# Side-chain requirements of a minibinder against a MarR-type helix-turn-helix protein

A surface that mixes nonpolar, polar and charged groups sets a binder conflicting demands. Covering hydrocarbon is favorable, but it also strips water from neighboring polar groups, which then need new partners. The site considered here, formed by helices and loops of an HTH marR-type domain-containing protein, poses this problem for a 65-residue minibinder. Every structure and outcome below is computed, and none rests on a measurement.

Target sequence: MSIKNEAEDRAAQIIHTMRRLATRTVLFHQAAAQSLGLFPTDLKSADLLNELGPLTAGELSEKTGLSSGAVTALIDRLEKAGYAKREKDPKDKRRVIIVPLTAGKSQVKELFRSLSTSTKELTNEYKPEELDLIIQFITEAADIMEQELQLLKSKL

Starting binder sequence: SDFEDEFTPFEQAFYRVFRRYLDEYRETGDPAALFGARMLLAAAANGEVPPRLYYRMKEEFEDAL

A model of the two together, with the target as the first chain:
Amino acid sequence: MSIKNEAEDRAAQIIHTMRRLATRTVLFHQAAAQSLGLFPTDLKSADLLNELGPLTAGELSEKTGLSSGAVTALIDRLEKAGYAKREKDPKDKRRVIIVPLTAGKSQVKELFRSLSTSTKELTNEYKPEELDLIIQFITEAADIMEQELQLLKSKL
Amino acid sequence: SDFEDEFTPFEQAFYRVFRRYLDEYRETGDPAALFGARMLLAAAANGEVPPRLYYRMKEEFEDAL
């Protein structure tokens, strides 16, 4: 048995384990979205709104690629779930802006509370040096995924 | 039900999330919803669920196109 064969086996195991984690992450997030009366893609739109800050419906339509009717429905669902609110733009009262709200984040936080606690307890089973290595690997893996996502989008 | 007897709770959750993406796509036409369903179908093809569930999902995905 060669060192090269062991490295290849370990790489395959890591790839399999990462896919397994990714699938379960999606399922958990979608169960959370369902409990809030959201469509599967609504949490992604809420995250975008939080990242970019207040937007008009037209800007949100542009960023999400949704039609004006679909964006209106999205905003309605986000407002009902406490993720967003329509307000008049303080810089131009003729404009309506969509403002992200913290209240929806609190409801999501409650849904994730047990997961966060269990994850923190898991980290207690590792030495600081081991946790640093795990953090480094996961960070690099996430960067690879983001790069591969951008490459995939350029081909579509 | 037959579905609950045939599949584990994980497999049931997997399938239900796939259905939620397809149902959103059917209602809105949003390509992001179709992409979400496609990613779960790919995971199913890679063995996250038994072949009999994969083939059911594959058929339903193709019917939604």

Initially, the binder's first helix runs from target T23 and L27, past target Q30, to target F39, P40 and T41. Each variant is made from, and compared with, the best design so far, called the template. Residues belong to the binder unless marked as the target's.

## 1. Variant E24→Q

E24, in helix 1, rests against target F39, P40 and T41 and hydrogen-bonds to that threonine's backbone and side chain, close to the acidic target D42. In predicted binding, the E24→Q variant is improved. Glutamine keeps the packing and both bonds, and D30 gains a hydrogen bond to target T41. Relief of charge repulsion is the likely reason, and this variant becomes the template.

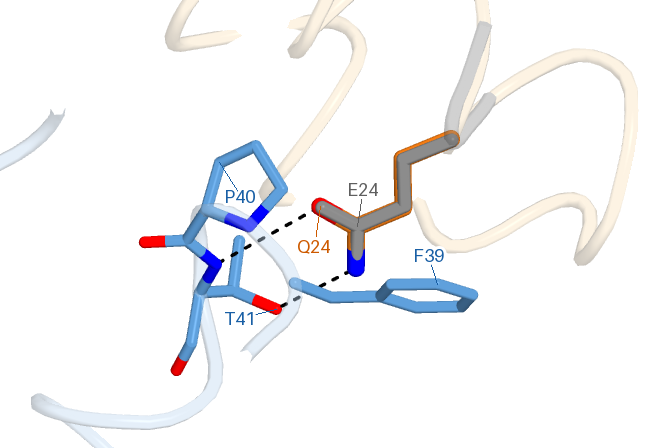
E24→Q beside target F39, P40 and T41, with the old side chain in gray, the new one in orange and target residues in blue. The close-ups each come from a single predicted structure, whose polar contacts are dashed; the description keeps to bonds found in a majority of the models.

## 2. Variant R16→I/A33→I

R16, in helix 1, has no persistent target contact, while A33, in helix 2, grazes target T41. Carrying R16→I/A33→I, the binder is predicted to attach far less firmly. No reliable bound arrangement emerges. Isoleucine may be too bulky at position 33, but the two mutations cannot be separated.

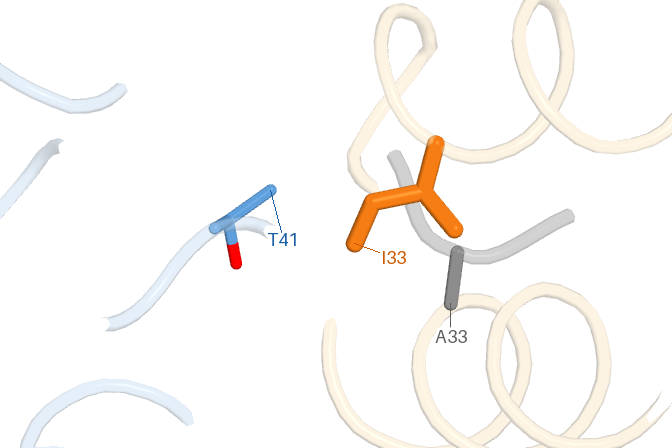
A33→I beside target T41.

## 3. Variant V17→A

V17, in helix 1, lies against target L27 and Q30. Adding V17→A to the template should make binding weaker. Alanine offers only a backbone hydrogen bond to target Q30. Nearby, Y21 loses its bond to that glutamine, and R20 trades its contacts with target L38 and P40 for bonds to target Q30 and Q34. These new bonds apparently fail to compensate for valine's lost packing.

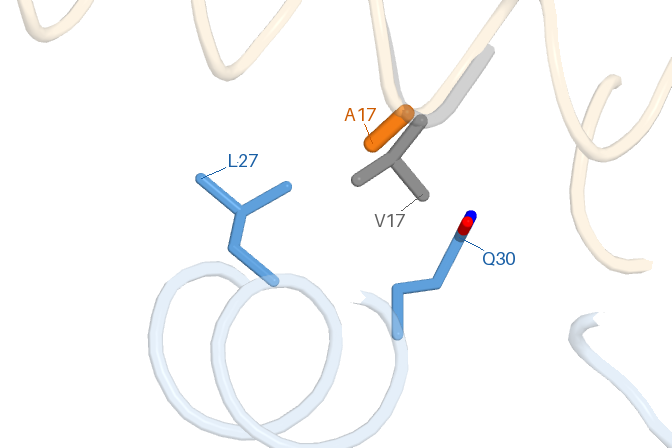
V17→A with target L27 and Q30.

## 4. Variant A33→S

A33 sits at the margin of the interface, just reaching target T41. The A33→S variant is expected to lose much of its affinity. Serine makes the same faint contact, but T28 leaves target F39 and E48 loses its hydrogen bond to target T23. The local contact does not explain so large an effect; serine's lower helix propensity may disturb the binder's fold.

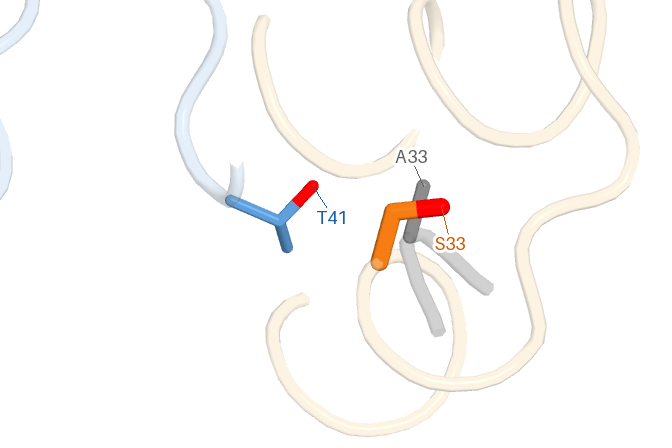
A33→S next to target T41.

## 5. Variant Y21→I

Y21, in helix 1, presses against target Q30 and P40 and hydrogen-bonds to the glutamine. With Y21→I, predicted affinity worsens sharply. The binder can no longer be placed with confidence, which suggests that a shorter, branched side chain cannot fill the space of the aromatic ring.

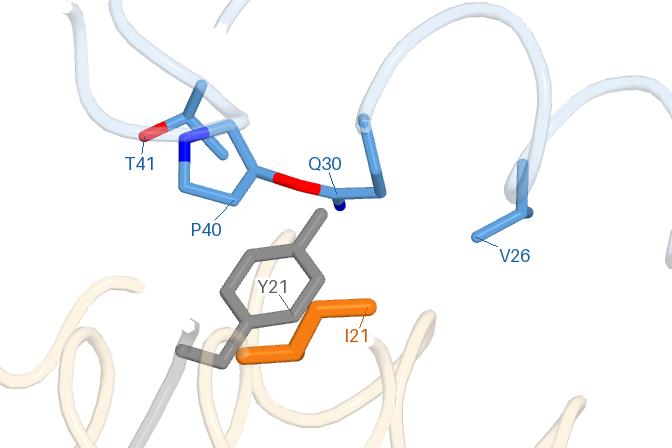
Y21→I among target V26, Q30, P40 and T41.

## 6. Variant F10→L/R16→Y/R20→I

Along helix 1, F10 covers target T23, R24 and L27, and R16 has no regular partner. R20 lies against target Q34 and P40 and hydrogen-bonds to the backbone of target L38. In modelled binding, the variant is severely impaired. No dependable complex is obtained. Isoleucine cannot reproduce arginine's side-chain hydrogen bond, although any of the mutations could contribute.

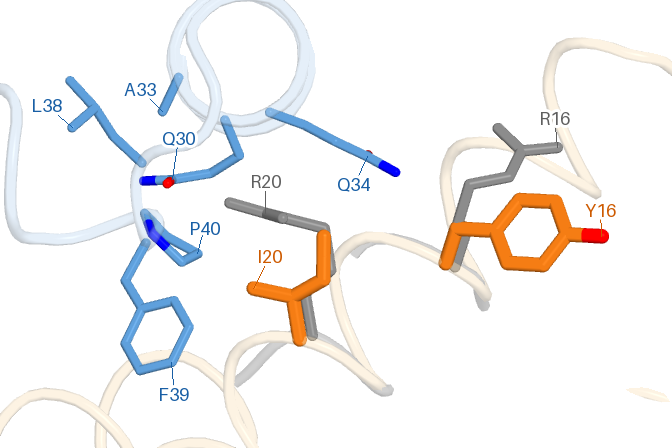
R20→I and R16→Y with target Q30, A33, Q34, L38, F39 and P40.

## 7. Variant F14→H/Y21→A/E48→D

F14, in helix 1, contacts target T23 and L27, Y21 meets target Q30 and P40, and the loop residue E48 hydrogen-bonds to target T23. With these three mutations, the binder is expected to hold far less firmly. Its position on the target becomes uncertain. Removal of the ring at position 21 is a plausible cause, given variant 5, but is not isolated here.

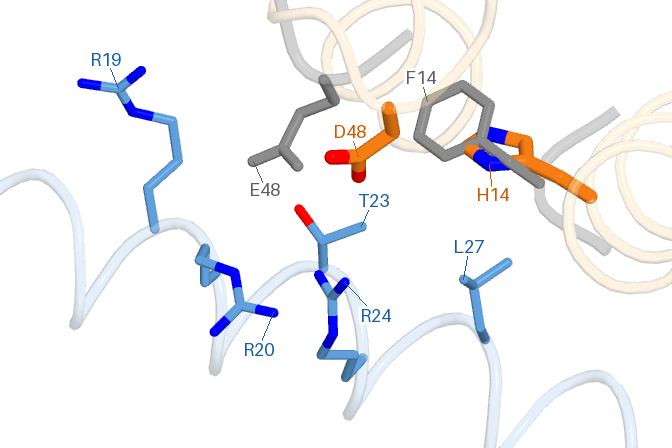
E48→D and F14→H with target R19, R20, T23, R24 and L27.

## 8. Variant F10→D/Y21→M

The rings of F10 and Y21 cover separate patches, around target L27 and target P40 respectively. Introducing F10→D/Y21→M should make binding much weaker. There is no trustworthy structure to inspect. Aspartate is probably a poor neighbor for leucine, and flexible methionine may not substitute for a flat ring.

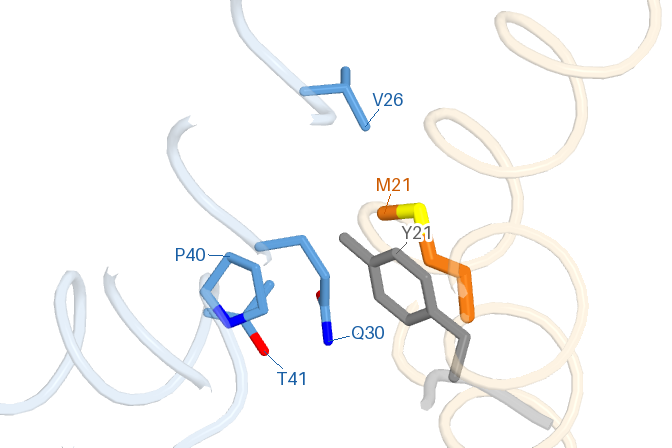
Y21→M with target V26, Q30, P40 and T41.

## 9. Variant R20→G/A42→D/N46→D

R20 bridges target Q34, L38 and P40; in helix 2, A42 has no lasting contact and N46 brushes target R19. The variant is predicted to lose a great deal of affinity. Glycine scarcely reaches the target, neither aspartate engages it, and Y21, Q24 and D30 each lose a hydrogen bond, although L40 now meets target L27. Glycine may both remove an anchor and loosen the helix, but the added charges could also matter.

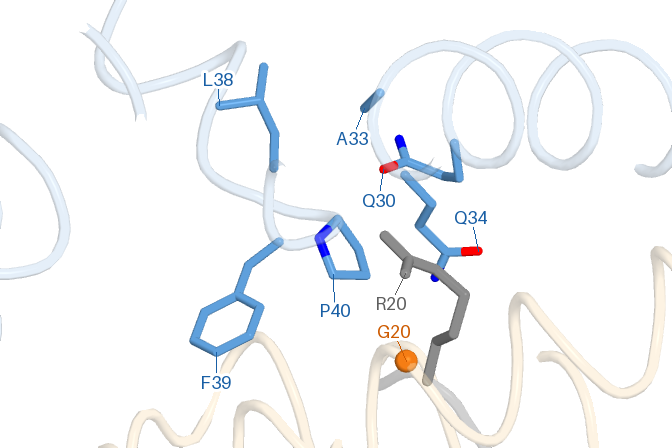
R20→G with target Q30, A33, Q34, L38, F39 and P40.

## 10. Variant A13→Y/D30→N/A32→G

A13, in helix 1, lightly touches target L27. The loop residue D30 bonds to target T41 and leans on target L66, while A32, in helix 2, abuts the same threonine. For this combination, computed affinity falls steeply. No convincing binding mode is found. Crowding by tyrosine or helix weakening by glycine is possible, but neither is established.

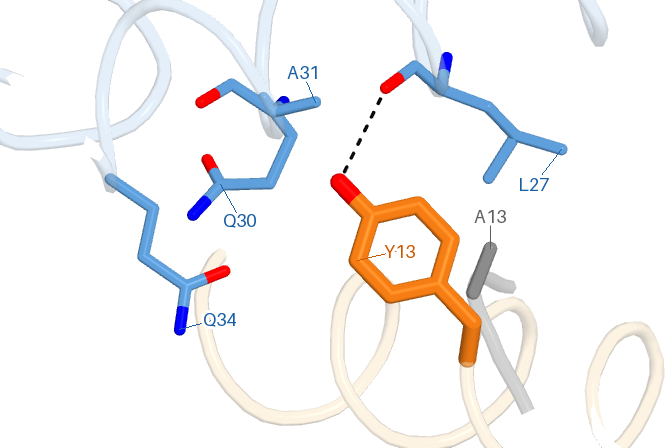
A13→Y with target L27, Q30, A31 and Q34.

## 11. Variant E48→D

E48 both touches and hydrogen-bonds to target T23. Predicted binding of the E48→D variant is essentially unchanged. The shorter aspartate keeps the bond but gives up the packing, which therefore seems to contribute little. The template retains glutamate.

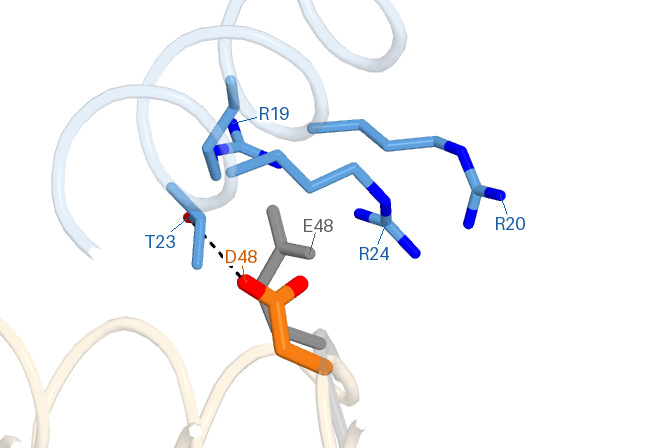
E48→D near target R19, R20, T23 and R24.

## 12. Variant D30→E

D30 links its loop to target T41 and L66. Carrying D30→E, the binder is expected to attach about as firmly as before. Glutamate only skims both residues, suggesting that aspartate's hydrogen bond is dispensable here. The mutation is not carried forward.

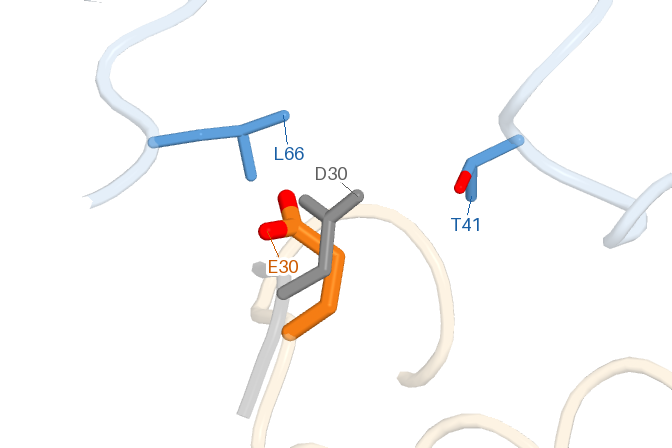
D30→E with target T41 and L66.

## 13. Variant F10→I/R20→W/E48→L

F10 supplies packing around target L27, whereas R20 and E48 supply hydrogen bonds to target L38 and T23 respectively. Adding these mutations should weaken binding greatly. The complex is no longer modelled reliably. Replacing two charged, hydrogen-bonding residues with hydrophobic ones may be costly, as may losing the ring at position 10.

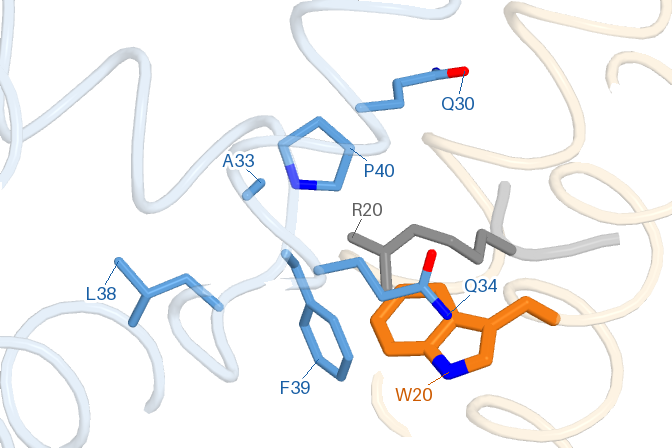
R20→W with target Q30, A33, Q34, L38, F39 and P40.

## 14. Variant Y21→F/M39→F

Y21 contacts target P40 and bonds to target Q30, while M39, in helix 2, makes no consistent contact. The Y21→F/M39→F variant is predicted to gain affinity. F21 preserves the ring's packing without the hydrogen bond, and binder F39 now reaches target A22, T23 and V26, although E48 loses its bond to target T23. The new, largely nonpolar contact probably outweighs the lost bonds, but neither mutation is tested alone. Both join E24→Q in the template.

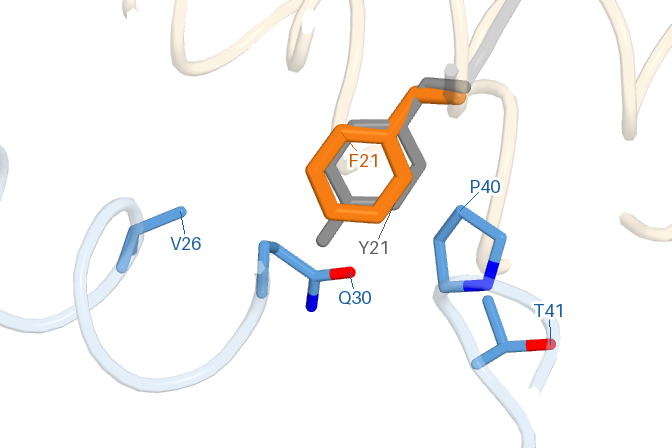
Y21→F with target V26, Q30, P40 and T41.

## 15. Variant F14→L/Q24→E/D30→N

F14 covers target T23 and L27, Q24 engages target F39, P40 and T41, and D30 meets target T41 and L66. In computed binding, this variant is improved. Leucine makes only slight contact, while L40 and A43 of helix 2 settle against target L27 and T23 respectively. E24 and N30 keep their predecessors' contacts, with E24 again near target D42.

The smaller residue at position 14 may let helix 2 approach, and neutralizing position 30 may offset the restored charge. The result does not show that reversing the first mutation is itself beneficial. All three mutations enter the template.

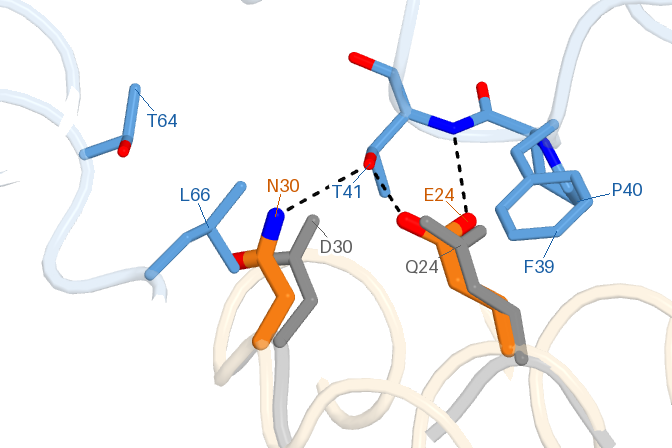
Q24→E and D30→N with target F39, P40, T41, T64 and L66.

## 16. Variant F10→I/F21→R/E24→D

F10 now rests on target R24 and L27, F21 meets target Q30 and P40, and E24 bonds to target T41. Bearing these mutations, the binder is predicted to attach much less firmly. Its placement cannot be resolved. The result fits a preference for rings at positions 10 and 21, without showing which mutation matters most.

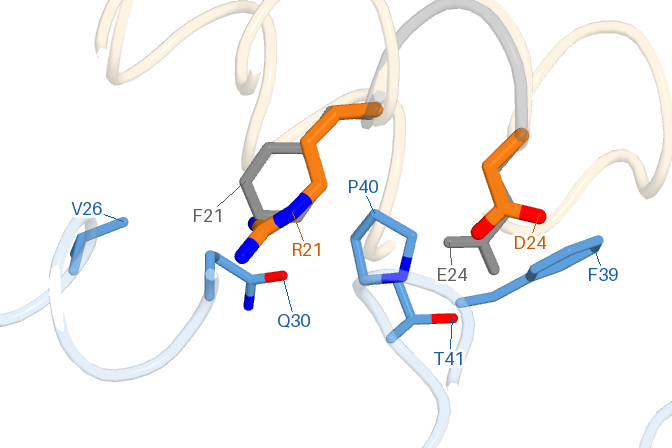
E24→D and F21→R, overlaid on the earlier design's pose, with target V26, Q30, F39, P40 and T41.

## 17. Variant E24→D/E27→N/F39→H

E24 and E27, both in helix 1, touch target F39, while the binder's own F39 covers target A22, T23 and V26. Together, these mutations should make binding far weaker. D24 and N27 preserve the earlier contacts, and histidine bonds to target T23 but no longer reaches target V26. T28 and A32 also part from target A70 and T41 respectively. A polar ring may suit this patch poorly, or the shorter D24 may shift the binder as it maintains its bonds.

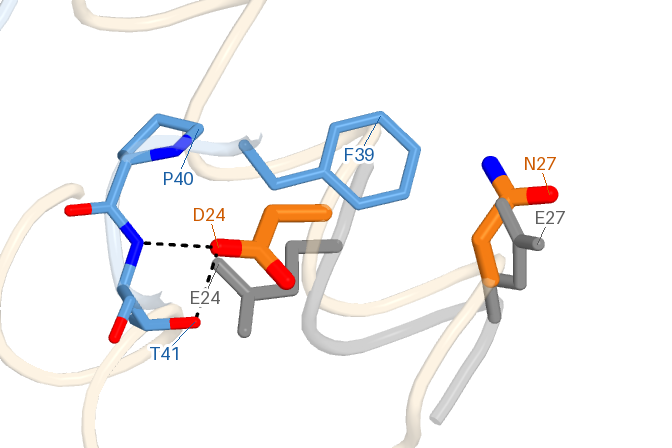
E24→D and E27→N with target F39, P40 and T41.

## 18. Variant L40→F

L40, in helix 2, sits against target L27. The L40→F variant is expected to lose affinity. Phenylalanine spreads across target T23, V26 and L27, but A43 loses contact with the threonine. The larger ring may prop helix 2 away from the surface, so that wider contact gives a poorer fit.

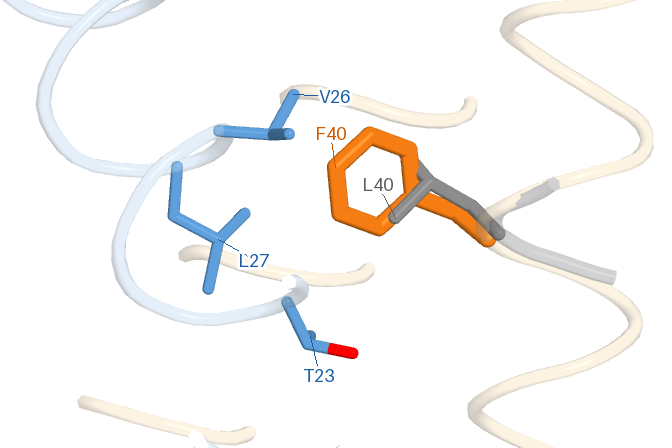
L40→F with target T23, V26 and L27.

## The resulting design and the preferences of the site

Variant 15 is the best design overall, with far better predicted binding than the start and a confidently modelled interface. It carries F14→L/Y21→F/D30→N/M39→F, position 24 having returned to glutamate.

Final binder sequence: SDFEDEFTPFEQALYRVFRRFLDEYRETGNPAALFGARFLLAAAANGEVPPRLYYRMKEEFEDAL

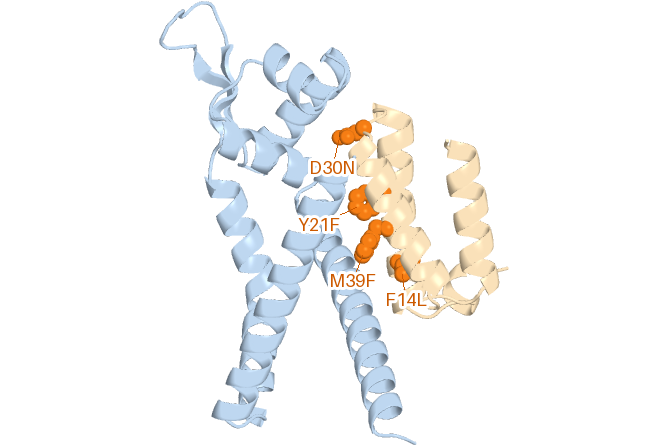
The final complex, with the target in pale blue, the binder in pale orange and side chains that differ from the start as orange spheres.

The predictions favor closely fitted nonpolar side chains along the target helix from A22 to Q30. Valine serves better than alanine at position 17, and position 21 calls for an aromatic ring, which need not bear a hydroxyl. Helix 2 extends this surface through F39, L40 and A43. F10 and R20 also appear worth keeping, the first for packing and the second for its bond to the target backbone, although both are changed only alongside other residues.

Around target T41, the predictions favor glutamate or glutamine at position 24, bonding to both backbone and side chain, and perhaps only one acid between positions 24 and 30. Loop positions 30 and 48 tolerate conservative changes. The substitutions to avoid are those that remove the ring at position 21, replace A33 with serine, or enlarge L40 to phenylalanine.